Substitutions in a minibinder against holo-[acyl-carrier-protein] synthase

Our target was a bacterial holo-[acyl-carrier-protein] synthase, the enzyme that attaches the phosphopantetheine arm to acyl carrier protein. The site lay mostly across its beta strands, a leucine-rich surface that also held a serine, a threonine and an arginine.

The target sequence was: MIRGVGLDAIELQRIERACRRQPRFIERILTPAERDYCLRAPRLMVQRVAGRWAAKEAIAKAVGRPLRWQEVEILPDERGTPCVQLYGYSAQLAGEGRWLVSITHTRTDALALALWIVEP

The binder, 65 residues long, started as: GESIFAREPPTEASELRRWLRALAEQSPEGRRDARALFAFADSTDDPAILRGIGIFARRSYRALQ

Co-folded model of the target and the binder:
Amino acid sequence: MIRGVGLDAIELQRIERACRRQPRFIERILTPAERDYCLRAPRLMVQRVAGRWAAKEAIAKAVGRPLRWQEVEILPDERGTPCVQLYGYSAQLAGEGRWLVSITHTRTDALALALWIVEP
Amino acid sequence: GESIFAREPPTEASELRRWLRALAEQSPEGRRDARALFAFADSTDDPAILRGIGIFARRSYRALQ
């Protein structure tokens, strides 16, 4: 059963500007593993960061309460599917059940849809 | 409910697209939401994701009433 659903979109250019103007932006919004993943492919870095931003916002919207950036981690599995891991306070709010996240982009935007699923 | 949104949310892309078109016709806000949801509908065949798109579309429609 889907307990919650959230959607977020962010302009890639806004993420690019934030990365350029705020030296600690990536450190603030991404876990260490997410930073390694995003920085590993320089040509895709802005797209990957934007996707994680949108996904974390979509997850928070699906929960209906704010979550902490460092407590939400989104990394691909072997097949490239985004997988969500929650920690700490955010896991206390939203760690029950499982999460499905879809991330897609246009030339200008990253978009994320998050489904909070609680097993029957 | 008389609207398409009174039904169960679809898990098939073709029926979901009918829902998204109906949402887009309701208002400028509905059109904006539908555009984003079409992007997801075009990128997946996963029935769970498609059902989630429909649930969001129905919620968006109801919020506009």

All structures and binding outcomes here came from computation, not measurement.

At the outset, Phe40 on the binder's second helix rested against target Leu7, Ser102, Thr104, Leu111, Ala112 and Leu113. On its third helix, Arg51 and Ile55 met target Ile2, Phe56 covered target Val5 and Leu7, and Arg59 hydrogen-bonded to the backbone of that valine. Each candidate was made from, and compared with, the best design so far, which I'll call the template.

1. The first candidate, F40L+F56V, was predicted to weaken binding. Two aromatic rings, both touching target Leu7, gave way to smaller aliphatic groups, and the binder could no longer be placed reliably. Lost packing was a possible cause, though the two substitutions could not be judged separately.

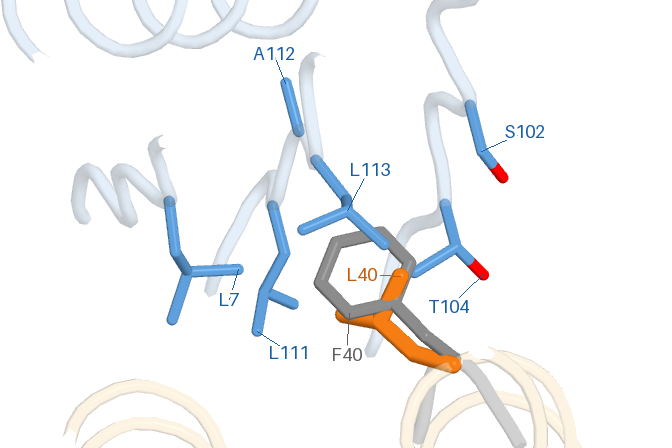
F40L is shown with the old side chain gray, the new one orange, and target residues including Leu7, Leu111 and Leu113 blue. These views use one predicted model apiece and draw its polar contacts as dashes; the text goes by what most predictions agree on, which may be fewer bonds.

2. G52L was predicted to weaken binding as well. Binder Gly52, on the third helix, had only grazed target Ile2, Val5 and Leu115, and leucine left the arrangement uncertain. Perhaps the helix lay too close to the strands to admit a bulky side chain.

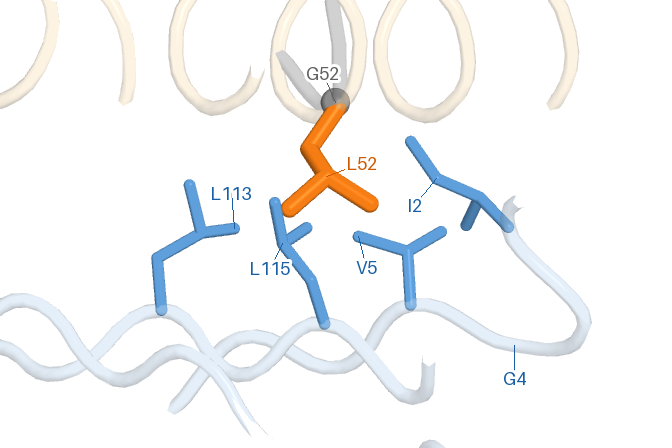
G52L, overlaid on the template's pose, appears near target Ile2, Val5 and Leu115.

3. With L37R, predicted binding weakened sharply. Leu37, on the binder's second helix, had made light contact with target Leu7, and no dependable complex emerged with arginine. A long, charged group probably suited that nonpolar neighbourhood poorly.

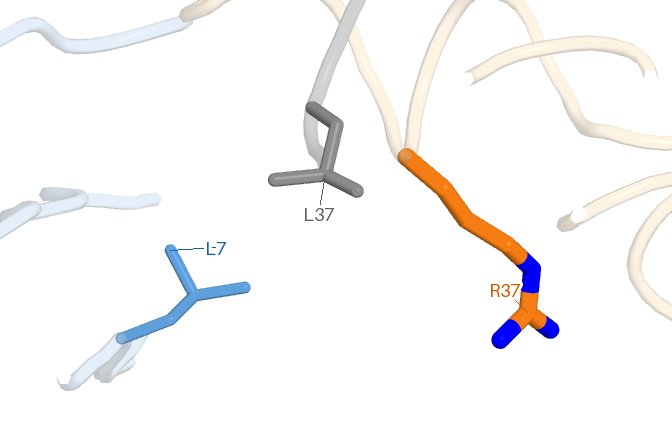
L37R is superimposed on the template's pose beside target Leu7.

4. A48E was predicted to strengthen binding greatly. Ala48, on the binder's third helix, had scarcely reached target Ile2, Leu100 and Leu115. Glutamate formed a salt bridge with target Arg98 and lay against Leu100, while binder Phe40 picked up target Ile103. Longer reach and a complementary charge likely explained the gain, and this candidate became the template.

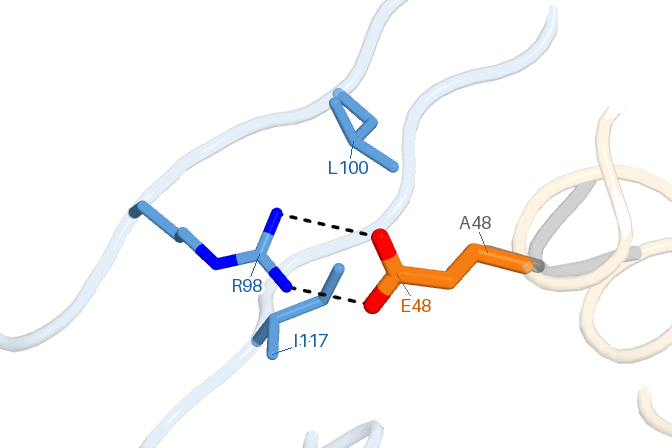
A48E is shown with target Arg98, Leu100 and Ile117.

5. Next came F40L+I49G+G52A, which was predicted to weaken binding severely. It shrank the binder's broadly engaged Phe40, removed the Ile49 side chain from target Leu100, and added a methyl group near target Val5 and Leu115. Any of these could have mattered, and there was no trustworthy structure to inspect.

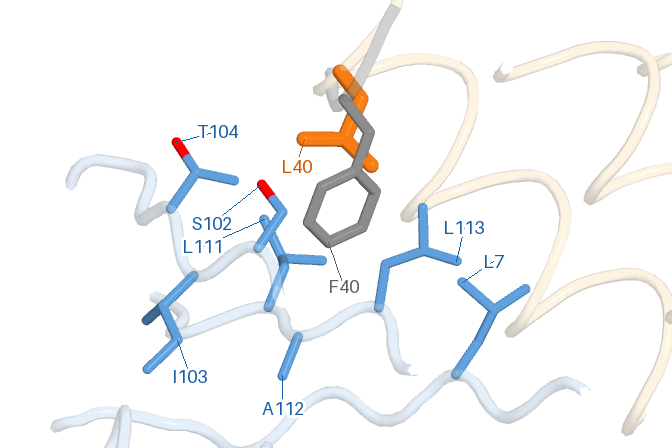
F40L appears among target Leu7, Ser102, Thr104, Leu111 and Leu113.

6. F56Q left predicted binding essentially unchanged. Glutamine kept the ring's contact with target Leu7 but gave up Val5. Elsewhere, binder Leu37 and Ile53 gained target Leu7 and Leu113 respectively, while binder Ile49 lost target Leu100. These exchanges may have balanced out, and the template kept its phenylalanine.

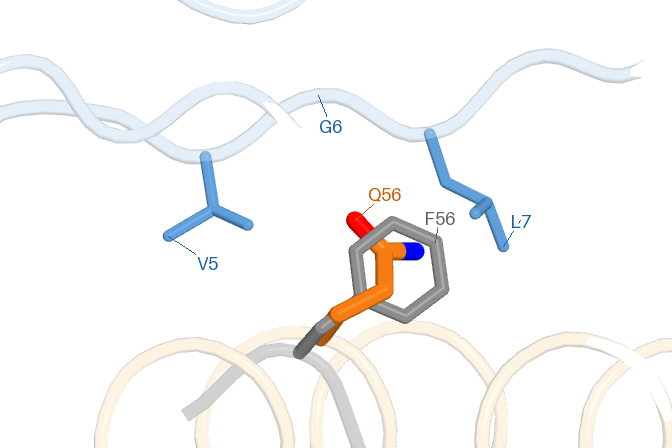
F56Q is drawn beside target Val5, Gly6 and Leu7.

7. On its own, F40L was predicted to weaken binding greatly. Binder Phe40 had spanned the strands from target Leu7 to Thr104, whereas the leucine version found no convincing placement. In this template, the ring's breadth seemed important.

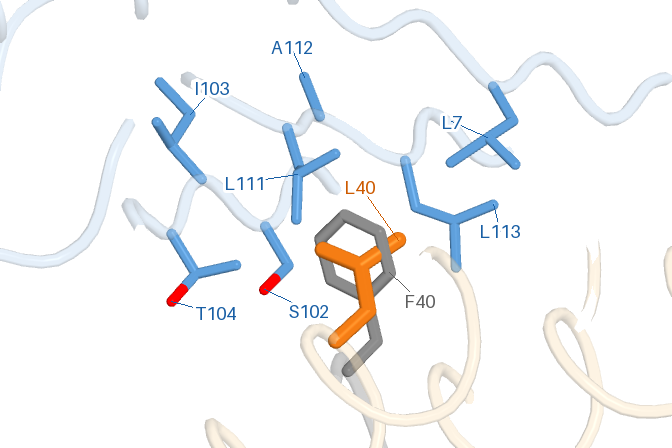
F40L is shown against target Leu7, Ile103, Thr104 and Leu113.

8. For F56A+R59E, the prediction was much weaker binding. Binder Ala56 held target Val5 but not Leu7, and binder Glu59 lost the hydrogen bond to the Val5 backbone. The binder shifted, bringing its Asp33, Ala36 and Glu48 to target Leu7, Leu111 and Met1 respectively, while its Phe40 left target Leu7, Ile103 and Leu111. The new contacts apparently did not repay the losses.

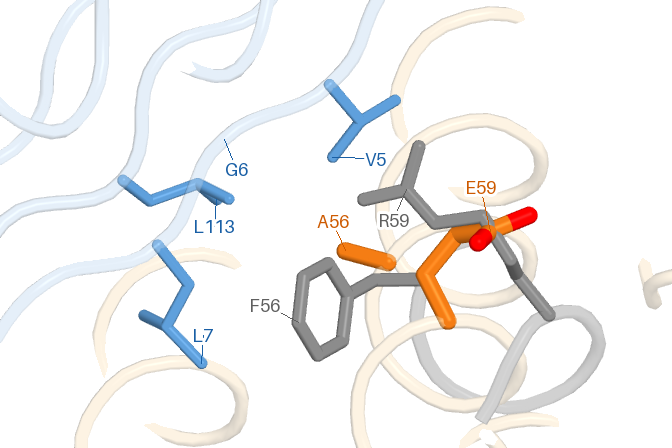
F56A+R59E appears with target Val5, Gly6, Leu7 and Leu113.

9. F40L+F56Q was predicted to strengthen binding greatly, and became the template. Binder Leu40 kept target Ser102, Thr104, Leu111, Ala112 and Leu113 but released Leu7 and Ile103. Binder Gln56 and Leu37 lay against target Leu7, and binder Ile49 gained target Ser102. Remember that, taken singly, one substitution had been very damaging and the other neutral. Replacing both rings may have let the helices settle differently, although the contacts did not fully explain so large a gain.

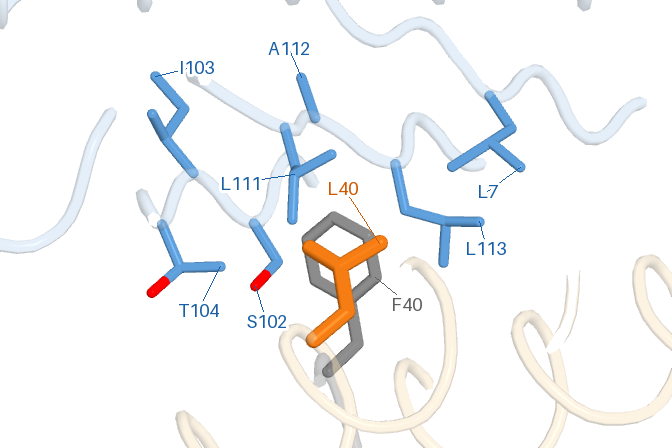
F40L is drawn with target Leu7, Ser102, Thr104, Ala112 and Leu113.

10. Predicted binding weakened steeply with Q56V. Binder Gln56 had rested on target Leu7, and valine left the complex poorly defined. Being hydrophobic was evidently insufficient. Valine, short and branched close to the backbone, may have lacked the reach of glutamine and phenylalanine, or suited the helix less well.

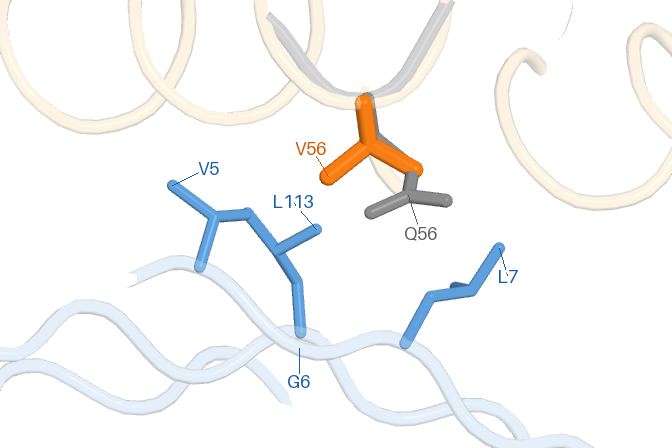
Q56V, laid onto the template's pose, is shown near target Val5, Leu7 and Leu113.

11. R59E, too, was predicted to weaken binding greatly. Binder Arg59 had donated a hydrogen bond to the backbone of target Val5, which a carboxylate cannot do, and no reliable placement remained. Either the missing bond or the new negative charge could have been responsible.

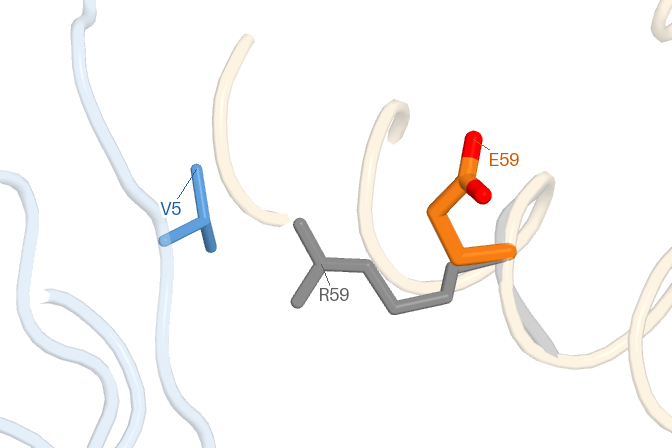
R59E is overlaid on the template's pose next to target Val5.

12. G52E brought a large predicted weakening of binding. Binder Gly52 had just brushed target Val5, Leu113 and Leu115, and with glutamate the binding geometry became unclear. As with leucine, crowding was plausible, here with the added cost of burying a charge.

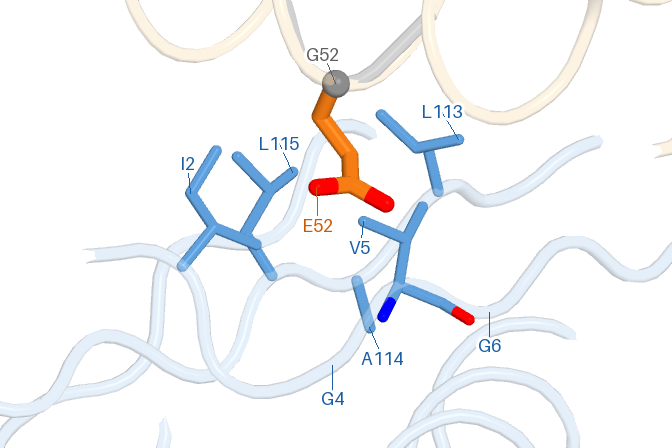
G52E, superimposed on the template's pose, appears among target Val5, Leu113 and Leu115.

13. L40I+L50R+R59L was predicted to strengthen binding, and all three were carried forward. Binder Ile40 narrowed its contacts to target Leu111 and Leu113, position 50 had no lasting contact before or after, and binder Leu59 merely grazed target Val5. Meanwhile, binder Asp33, Ala36 and Gln56 gained target Leu7, Leu111 and Leu113 respectively. More distributed packing may have helped, but no single substitution could be credited. The hydrogen bond from position 59 was dispensable here, hinting that glutamate's charge had been part of the earlier trouble.

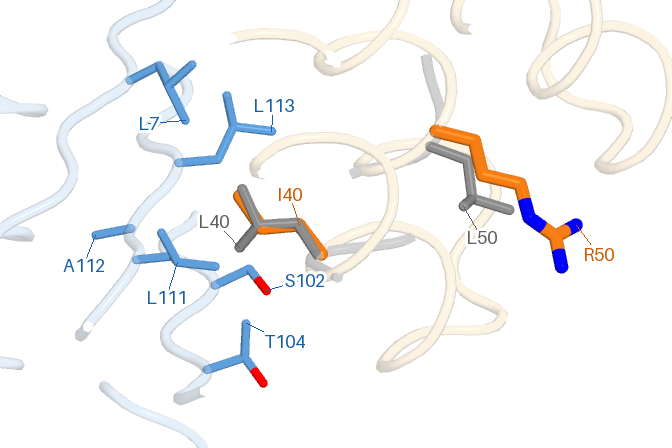
L40I+L50R is shown with target Ser102, Thr104, Leu111 and Leu113.

14. I49A+Q56V+A63R was predicted to weaken binding substantially. Binder Ile49 had covered target Leu100, Ser102 and Leu115, binder Gln56 had met target Leu7 and Leu113, and binder Ala63 had had no consistent partner. The candidate could not be positioned with confidence. Shortening two contacting side chains seemed the likeliest cause, though the arginine was not tested alone.

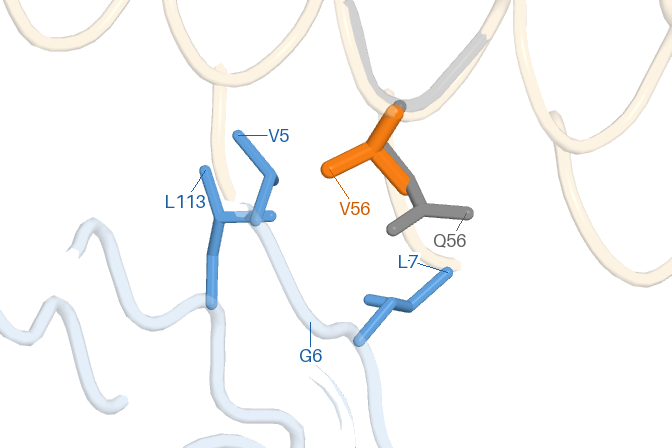
Q56V is laid onto the template's pose beside target Val5, Leu7 and Leu113.

15. With I4V+G52A+Q56V, binding was again predicted to weaken greatly. Binder position 4, in a loop, made no stable contact either way. Binder Ala52 now pressed on target Leu115, and binder Val56 kept target Leu7 while trading Leu113 for Val5. However, binder Asp33, Ala36 and Arg51 lost target Leu7, Leu111 and Ile2 respectively, so local gains may have cost the wider fit.

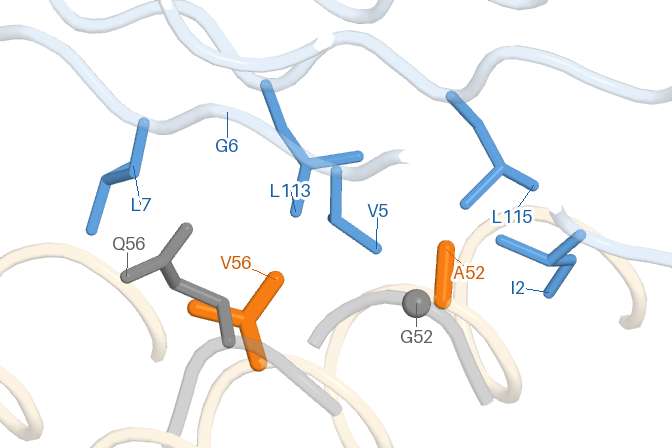
G52A+Q56V appears with target Ile2, Val5, Leu7, Leu113 and Leu115.

16. I49P was predicted to weaken binding drastically. Binder Ile49 had sat on target Leu100, Ser102 and Leu115, and proline yielded no credible complex. Its compact ring probably sacrificed that packing, and may also have disturbed the third helix.

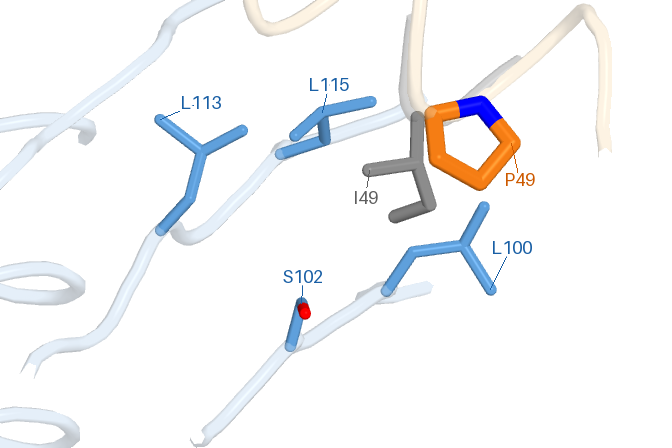
I49P, overlaid on the template's pose, is drawn with target Leu100, Ser102 and Leu115.

17. For E48Q, the prediction was weaker binding. Glutamine still hydrogen-bonded to target Arg98, but the salt bridge and the contact with target Leu100 were gone. Binder Asp33 and Ala36 also let go of target Leu7 and Leu111. Since glutamine and glutamate are similar in size, the comparison suggested that the charge itself mattered.

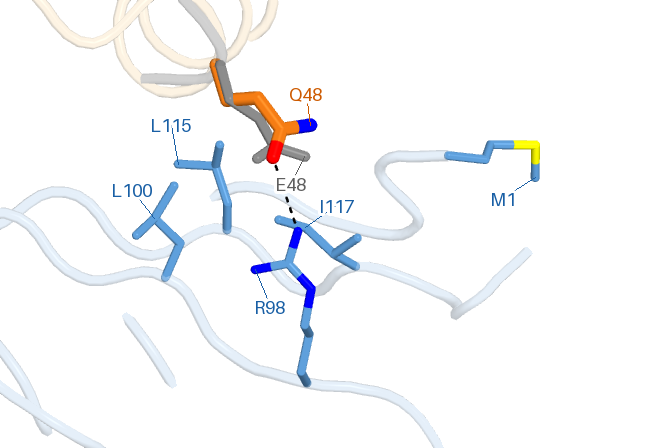
E48Q is shown beside target Arg98, Leu100, Leu115 and Ile117.

18. A39L+I49P was predicted to weaken binding heavily. Ala39, on the binder's second helix, had skimmed target Thr104 and Leu111, but the new complex was too uncertain to show what leucine did there. Proline had already been damaging alone and could have accounted for the loss.

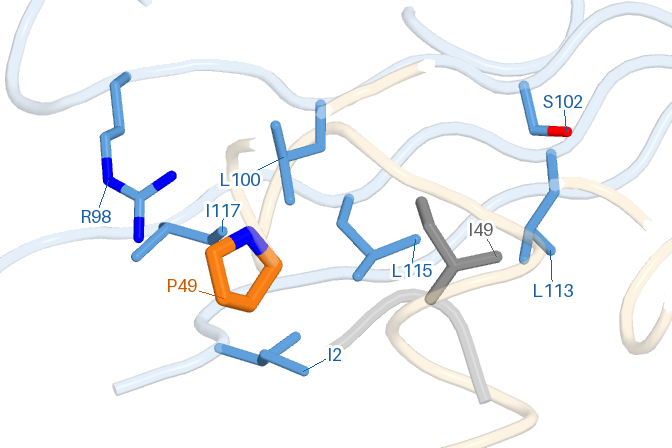
I49P is superimposed on the template's pose among target Arg98, Leu100, Ser102 and Leu115.

The best design overall was candidate 13: GESIFAREPPTEASELRRWLRALAEQSPEGRRDARALFAIADSTDDPEIRRGIGIQARLSYRALQ

It differed from the start by F40I+A48E+L50R+F56Q+R59L and was predicted to bind far more strongly, with a confidently modelled interface.

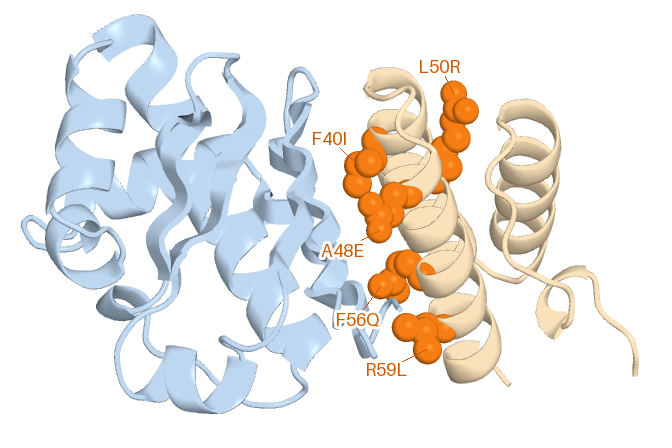
The whole final complex shows the target in pale blue and the binder in pale orange, with side chains that differ from the start as orange spheres.

So what did this target want from a binder? The predictions favored two helices packed across its nonpolar strands, supported by a charge pair. On the binder's third helix, that meant glutamate at 48 facing target Arg98, and a substantial hydrophobic side chain, isoleucine, at 49 over target Leu100, Ser102 and Leu115. Binder Arg51 and Ile55 covered target Ile2, though neither was varied. On the second helix, Asp33, Ala36 and Leu37 gathered around target Leu7.

Binder positions 40 and 56 were best read as a pair. The predictions favored leucine or isoleucine at 40, against target Leu111 and Leu113, when glutamine at 56 lay against target Leu7. They also favored keeping glycine at binder position 52, where space appeared tight, although alanine was tried only alongside other substitutions.

Within the binder, the predictions argued against arginine at 37, losing the charge at 48, proline at 49, bulk at 52, valine at 56 and glutamate at 59. Each preference belonged to its setting, since the same leucine at 40 was strongly disfavored with Phe56 and strongly favored with Gln56.